An antibody Fv against a T9SS type A sorting domain-containing protein

The surface this antibody covers is a stretch of beta strands and their adjoining loops, with aromatic and aliphatic side chains bordered by polar and charged ones. It belongs to a T9SS type A sorting domain-containing protein from the FCB group of bacteria. All structures and changes in binding here come from computation, not experiment.

Target sequence: MESYAGLTENDLSKITTVPNPFVVSSRFEVGAYGLEKTIQFHFLPPKCTIRIFNISGDLIQTIEHTNETSIDTWNLQSYNGQEVAFGVYFYHVDAQGIGEHIGKMAIIK

Starting Fv: VH: QVQLKQSDAELVKPGASVKISCKASGYTSDSSFDHWVKQKPEQGLDWIGYIVAAVGLTKYNEKFKDKVTLTADKSSSTASMHLNSLTSEDSAVYFCKRKHRGIDYWGQGTTLTVSS VL: DILMTQSHKFMSTSVGDRVSITCKASQDVRKFLAWYQQKPGRSPKVLIYSASNRNTGVPDRFTGSGSGTDFTLTISNVQSEDLTDYFCQQDVDDPLTFGVGTKLELK

A model of the two together, with the target as the first chain:
Amino acid sequence: MESYAGLTENDLSKITTVPNPFVVSSRFEVGAYGLEKTIQFHFLPPKCTIRIFNISGDLIQTIEHTNETSIDTWNLQSYNGQEVAFGVYFYHVDAQGIGEHIGKMAIIK
Amino acid sequence: QVQLKQSDAELVKPGASVKISCKASGYTSDSSFDHWVKQKPEQGLDWIGYIVAAVGLTKYNEKFKDKVTLTADKSSSTASMHLNSLTSEDSAVYFCKRKHRGIDYWGQGTTLTVSS
Amino acid sequence: DILMTQSHKFMSTSVGDRVSITCKASQDVRKFLAWYQQKPGRSPKVLIYSASNRNTGVPDRFTGSGSGTDFTLTISNVQSEDLTDYFCQQDVDDPLTFGVGTKLELK
């Protein structure tokens, strides 16, 4: 339980997403630039599971964060590899031995 | 230590409604998924759905979406399951469950008997 | 829906033996699998989470293994209190689904 010493569930409340909202460019060739269509999670514990849900409670994506850093990314795709719709999304962070955190983010035009 | 205490066993008539509650005590978080599970003898366990109290996020198993309504009260750390239009098929033991810090906590179960 | 199959509804064993209970998922569940023990009239008790991690207070004789679709709960040195029901659950996709269980019985 490598990273649990010194971290508490209150530390998880600092977790945030950048950008929020994510404003989708009208240019369809975002993928052609090879960058940019990502949301970053900041202040992550070294290891956690991030689960992303739409407002209907459907699971959109699961990200296993294991690289011992405080940042990870979501490429705005579902687990099936499809681009997600505009709307509000919830992200849940499960940090074993520390606690949990849920936050909101938006993807808009 | 997190403990989940469910409301007492219910004996009800067909067509009635019932509310089963699940109160968390000890260290608790409103960001956790409060799951509900149905268990009938010899039929195993069925997942009913979840609610996250902090944001009101809910998801229902399609099998139960017209039968069940899930609610949560953050101030009392209580999740509740409302079952409507009861029939004998609803007779079962119902459990709430919550994961906290990697550990799954289960309520003691609430036996619902719908007498025909 | 992801079907969780436990191929043996009943398994006979003796105190002191080693027994392995299997669980197969119809789709890849990665390591998102839990094993539960349930005694009659009691709520389920988690033994193993994330396929192989023993829950706090669970004896070392319980070992979980596997990933993807094939999972095994192994009980070494079976004790009399272990002669009860065991089932798996996937936690990768909704609806969450459970195996029907394997009852471990005295030979």
């Amino acid at each position: 339980m490598e990273s649990y010493a010194g971290l508490t569930e209150n530390d998880l409340s600092k977790i945030t997403t950048v950008p929020n909202p994510f404003v989708v460019s009208s240019r369809f060739e975002v993928g052609a630039y090879g960058l940019e269509k990502t949301i970053q999670f900041h202040f992550l514990p070294p290891k956690c599971t991030i689960r992303i849900f739409n407002i209907s409670g459907d699971l959109i994506q699961t990200i296993e964060h294991t690289n011992e850093t405080s940042i990870d990314t979501w490429n705005l795709q579902s687990y099936n590899g499809q681009e997600v719709a505009f709307g509000v999304y919830f992200y849940h962070v499960d940090a074993q031995g520390i606690g949990e955190h849920i936050g909101k983010m938006a993807i808009i035009k | 230590q997190v403990q989940l205490k469910q409301s007492d066993a219910e004996l009800v008539k067909p067509g009635a409604s019932v509310k089963i509650s699940c109160k968390a005590s000890g260290y608790t978080s409103d960001s956790s998924f409060d799951h509900w599970v149905k268990q009938k003898p010899e039929q195993g366990l069925d997942w009913i759905g979840y609610i996250v109290a902090a944001v009101g996020l809910t998801k229902y198993n399609e099998k139960f979406k017209d039968k069940v309504t899930l609610t949560a009260d953050k101030s009392s750390s209580t999740a509740s399951m409302h079952l409507n239009s009861l029939t004998s098929e609803d007779s079962a033991v119902y459990f709430c469950k919550r994961k906290h810090r990697g550990i799954d906590y289960w309520g003691q179960g609430t036996t619902l008997t719908v007498s025909s | 829906d992801i079907l969780m199959t436990q191929s043996h509804k009943f398994m006979s064993t003796s105190v002191g033996d080693r027994v392995s209970i299997t669980c197969k998922a119809s789709q890849d569940v990665r390591k998102f699998l839990a094993w539960y023990q349930q005694k009659p009239g009691r709520s389920p008790k988690v033994l193993i989470y994330s396929a192989s991690n023993r829950n706090t207070g669970v004896p070392d004789r319980f070992t979980g293994s596997g990933s993807g679709t094939d999972f095994t709960l192994t009980i070494s040195n079976v004790q009399s209190e272990d002669l009860t029901d065991y089932f798996c659950q996937q936690d990768v996709d909704d609806p969450l689904t459970f195996g029907v269980g394997t009852k471990l019985e005295l030979k």

Numbering runs sequentially along each chain. Antibody residues carry HC or LC for the heavy or light chain, and unprefixed residues are the target's. At the outset, HC CDR1 and CDR2 cover F53, F90, H92 and I102, HC CDR3 lies against G97 and I98, and the LC reaches T62, E64 and Q96. Each mutant is compared with the parent, the best design up to that point.

HC V55->I + LC D94->F is predicted to bind better. In CDR2, HC I55 rests on F90 and I102 as the valine did. In CDR3, the LC aspartate only grazed G57, whereas the phenylalanine lies against F53 and L59. Trading a charge for a ring beside hydrophobic residues is a plausible gain, though neither substitution is tested alone. HC S29 loses its hydrogen bond to E9. This mutant becomes the parent.

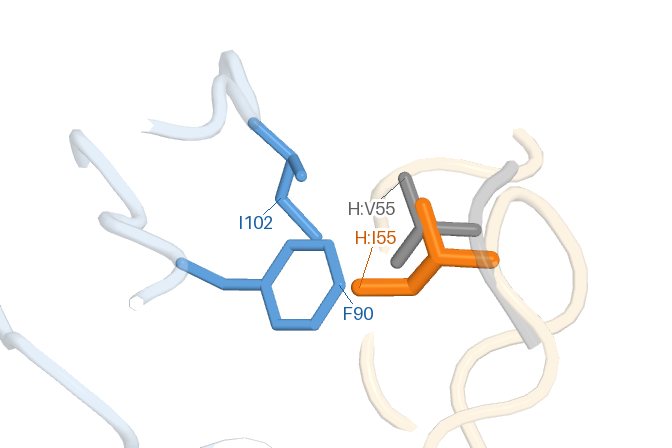
HC V55->I beside F90 and I102, with the old side chain gray, the new one orange and target residues blue. Each close-up shows one of several predicted models, with close polar atoms joined by dashes; the discussion ignores those that don't recur across predictions.

HC I55->M + LC D93->L underperforms in silico. The methionine still meets F90 and I102, while the CDR3 leucine leans on Y79 without the aspartate's hydrogen bond. Despite some new LC contacts, HC L57 slips off F53 and I55. The missing bond or the more flexible methionine could be responsible, and the parent stays.

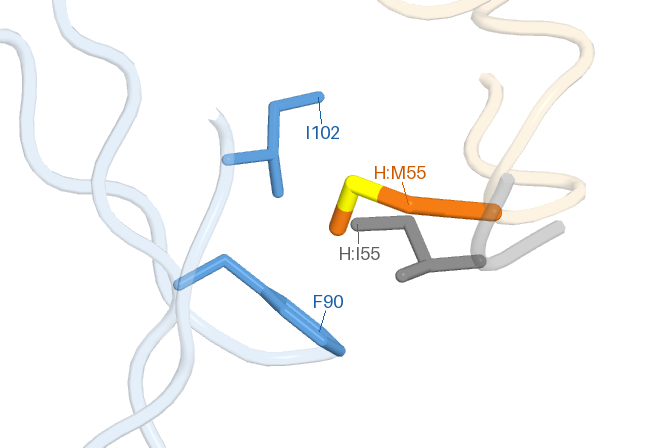
HC I55->M with target F90 and I102.

HC R101->N + LC D93->E is less likely to bind, by the model. The CDR3 arginine lay along G97 and I98, with a backbone-to-backbone hydrogen bond to G97. The shorter asparagine bonds to D94 and Q96 instead, and HC K99 loses its salt bridge to D94. Since LC E93 keeps the bond to Y79, I suspect the rearranged HC loop, and neither substitution is kept.

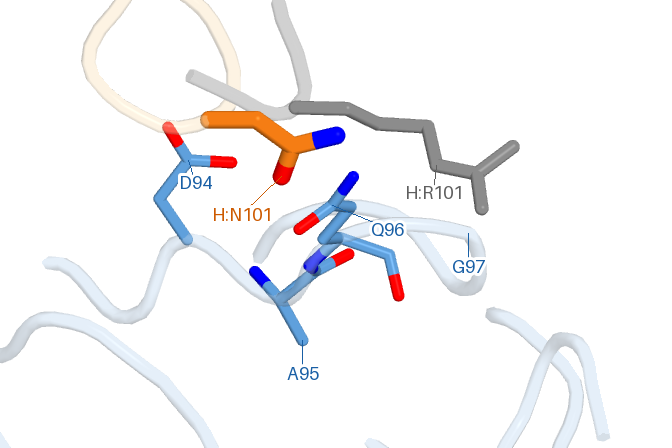
HC R101->N with target D94, A95, Q96 and G97, the old binder laid onto the new pose.

HC Y50->G + LC D91->N is predicted to bind far worse, and no reliable bound structure emerges. In the parent, the CDR2 tyrosine covers F53 and G57 and hydrogen-bonds to the G57 backbone, none of which a glycine side chain could replace. LC D91, in CDR3, only brushes R51, but removing its charge may also matter.

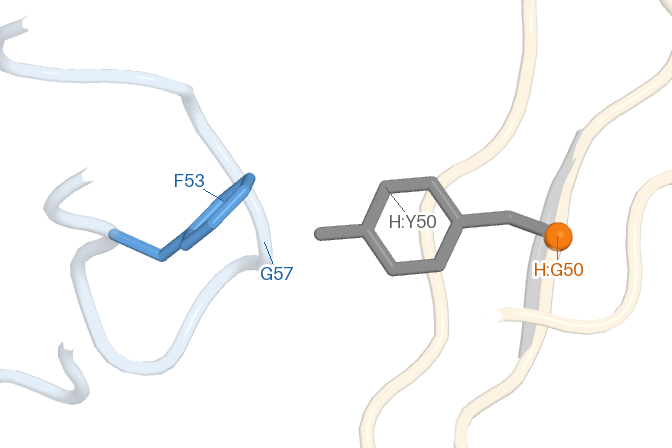
HC Y50->G with target F53 and G57, the variant laid onto the earlier design's pose.

HC F33->W + HC T58->N is predicted to destabilize the complex. The CDR1 phenylalanine touched both F53 and H92, but tryptophan keeps only F53, and neighboring HC S32 loses its hydrogen bond to E100. HC position 58, in CDR2, skims S56 and G57 either way. The larger ring may fit poorly here, and the parent is retained.

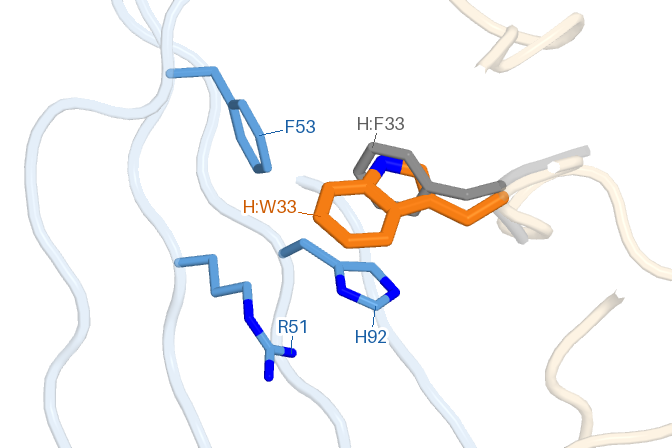
HC F33->W with target R51, F53 and H92.

HC K59->G + HC G102->T also underperforms in silico. Removing the CDR2 lysine gives up a salt bridge to D58 and most of the contact with G57. The CDR3 threonine settles against Q96, but adjacent HC R101 loses its backbone bond to G97. Either loss could outweigh a new salt bridge between LC D91 and R51.

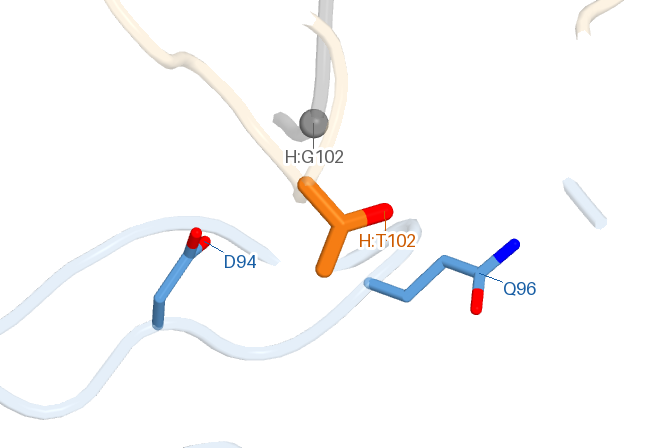
HC G102->T with target D94 and Q96.

With HC L57->K alone, the Fv is far less likely to bind, by the model, and cannot be placed with confidence. The parent's CDR2 leucine nestles among F53, I55, G57 and F90. A lysine would bring a charge into this largely nonpolar patch, probably paying to shed water with little in return.

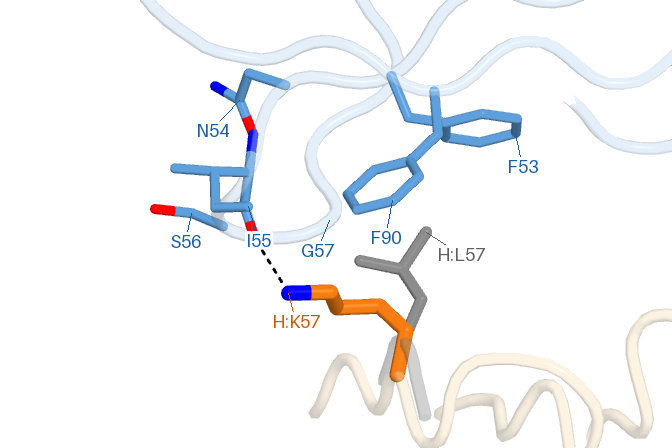
HC L57->K with target F53, N54, I55, S56, G57 and F90.

LC D91->G + LC D93->E is predicted to bind much worse, leaving no trustworthy pose. LC D93 had hydrogen-bonded to Y79, and glutamate preserved that bond in an earlier mutant, so suspicion falls on LC position 91. Its faint contact with R51 hardly explains so large a loss. The nearby opposite charge, or the shape of the loop, may be what counts.

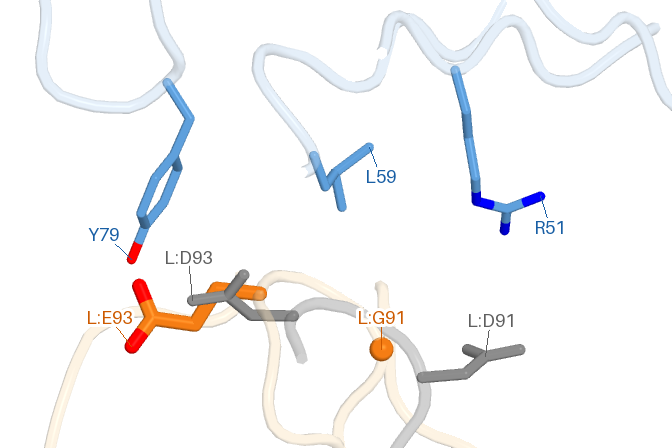
LC D93->E and LC D91->G with target R51, L59 and Y79.

HC F33->W + HC L57->M underperforms badly in silico, again without a dependable structure. The residues replaced both touch F53, with HC F33 also on H92 and HC L57 on I55, G57 and F90. Tryptophan was part of a milder loss before, so methionine may be a poor stand-in for branched leucine, or the two substitutions may compound each other.

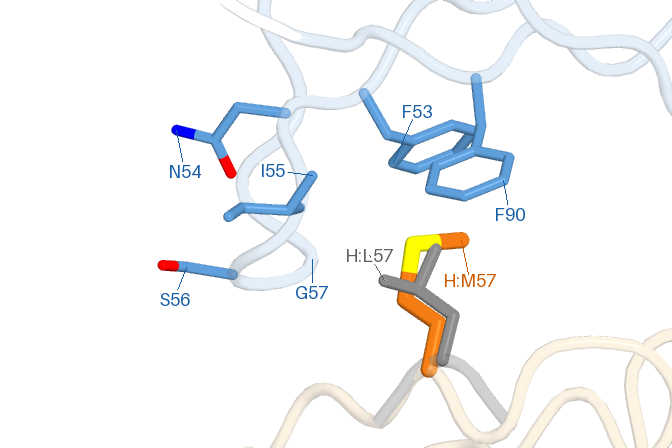
HC L57->M with target F53, N54, I55, S56, G57 and F90.

HC R101->Y + LC Y49->G is predicted to bind worse. The new tyrosine spreads over A95, Q96 and G97 and bonds to the I98 backbone, but the main-chain bond to G97 is gone. Glycine in the LC framework gives up both packing and a hydrogen bond with Q96, and HC K99 loses its salt bridge to D94. The cost cannot be assigned to one substitution, and both are dropped.

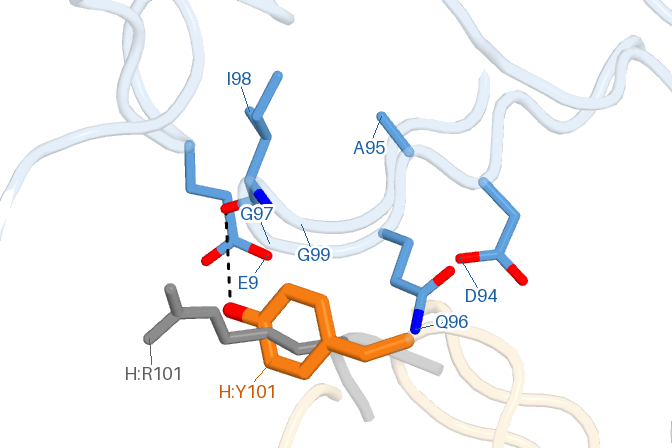
HC R101->Y with target E9, D94, A95, Q96, G97, I98 and G99.

HC F33->L + HC T58->I outperforms the parent in silico. Leucine keeps the contacts with F53 and H92, so a ring appears unnecessary, and isoleucine remains at the fringe of S56 and G57. Hydrogen bonds form from HC S29 to E100 and from LC S50 to E64, although HC K99 now sits near the like charge of R51. The smaller leucine may let the Fv seat better, but the local contacts do not settle this. Both substitutions are carried forward.

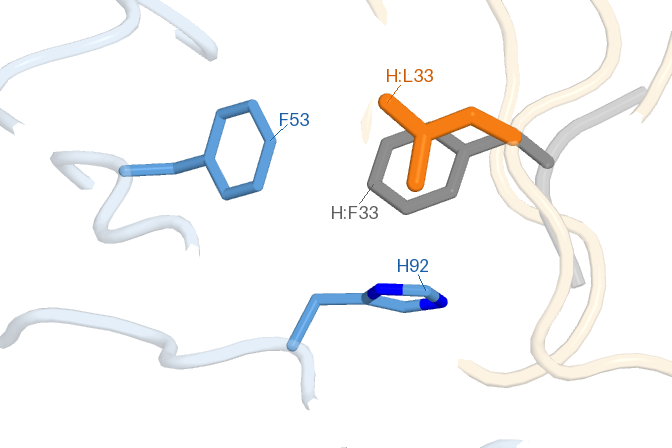
HC F33->L with target F53 and H92.

HC Y50->F + HC G102->R is predicted to destabilize the complex severely. Without the hydroxyl, the ring stays on F53 but loses G57 and its backbone hydrogen bond. The arginine presses on Q96 where glycine scarcely touched the target, and HC R101 loses its G97 backbone bond, as it did beside threonine. HC L33 also leaves F53. Both substitutions are plausible culprits.

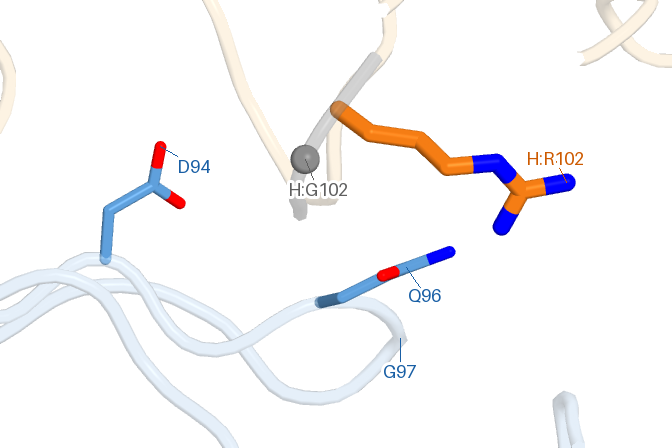
HC G102->R with target D94, Q96 and G97.

HC I55->A + HC G102->F is much less likely to bind, by the model, and yields no credible pose. Alanine is probably too short to span F90 and I102 as isoleucine does. Phenylalanine adds bulk where the glycine lies close to D94, A95 and Q96, and may crowd the loop.

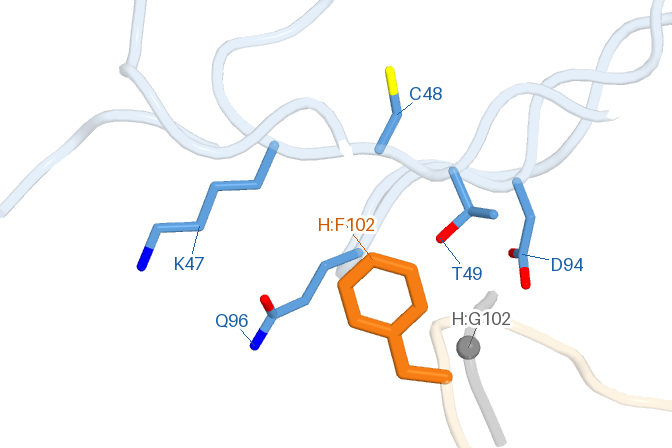
HC G102->F with target K47, C48, T49, D94 and Q96.

HC S31->K is predicted to stabilize the complex. This CDR1 position keeps its backbone hydrogen bond to H92, and where the parent's serine rested only on I102, lysine extends along E100, H101 and I102. Its length probably supplies the benefit, perhaps helped by a positive charge near E100, though no salt bridge is seen. It becomes the parent.

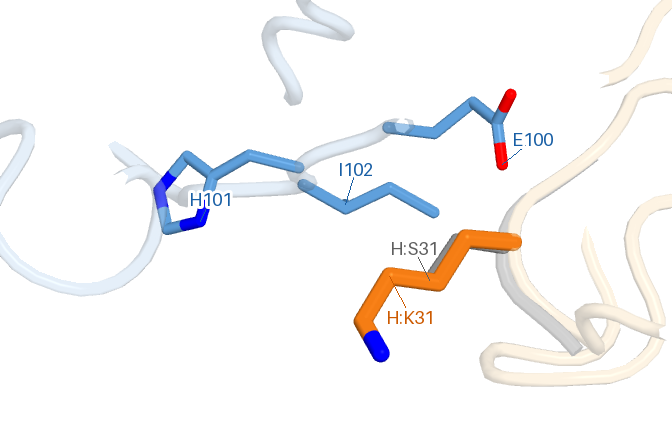
HC S31->K with target E100, H101 and I102.

HC D30->T + HC R101->K leaves predicted binding about the same. Neither residue at HC position 30, in CDR1, makes a lasting contact. Lysine preserves the arginine's backbone bonds to G97 and E100 and its packing along G97 and I98. The hydrogen bond to the I98 backbone goes, as does the contact of HC K31 with H101, at no evident net cost. The parent stands.

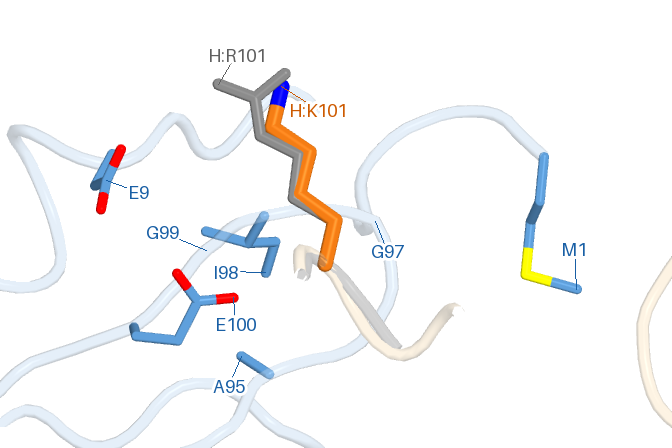
HC R101->K with target M1, E9, A95, G97, I98, G99 and E100.

The best design overall carries HC S31->K + HC F33->L + HC V55->I + HC T58->I + LC D94->F. It is predicted to bind far better than the starting Fv, with a confidently modelled interface.

Final Fv: VH: QVQLKQSDAELVKPGASVKISCKASGYTSDKSLDHWVKQKPEQGLDWIGYIVAAIGLIKYNEKFKDKVTLTADKSSSTASMHLNSLTSEDSAVYFCKRKHRGIDYWGQGTTLTVSS VL: DILMTQSHKFMSTSVGDRVSITCKASQDVRKFLAWYQQKPGRSPKVLIYSASNRNTGVPDRFTGSGSGTDFTLTISNVQSEDLTDYFCQQDVDFPLTFGVGTKLELK

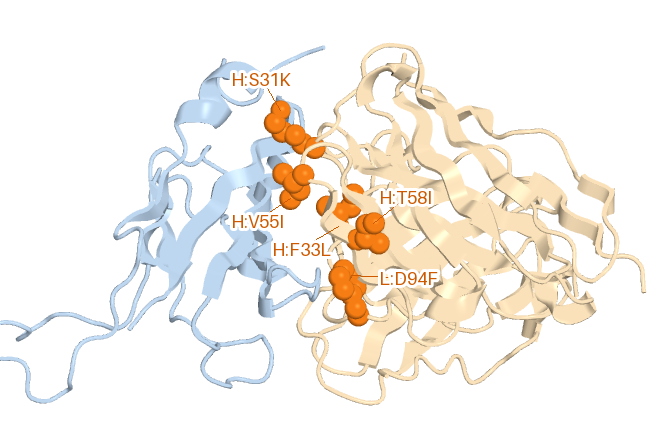
The whole final complex, target pale blue and binder pale orange, with side chains that differ from the start as orange spheres.

The predictions favor well-fitted hydrophobic side chains over F53, L59, F90 and I102: leucine at HC 33 and 57, isoleucine at HC 55 and phenylalanine at LC 94. Around these, they favor HC Y50 bonding to the G57 backbone, HC K59 paired with D58, LC D91 near R51 and LC Y49 on Q96. The G97 to I102 segment seems to want long, basic side chains, lysine at HC 31 and arginine or lysine at HC 101, with glycine next door at HC 102.

The clearest thing to avoid is lysine at HC 57. The predictions also disfavor tryptophan at HC 33, methionine at HC 55 or 57, alanine at HC 55, bulk at HC 102, and loss of the HC 50 hydroxyl or the LC 91 charge. Those warnings come from paired substitutions, so they are less certain than the results for HC L57->K and HC S31->K, each tested alone.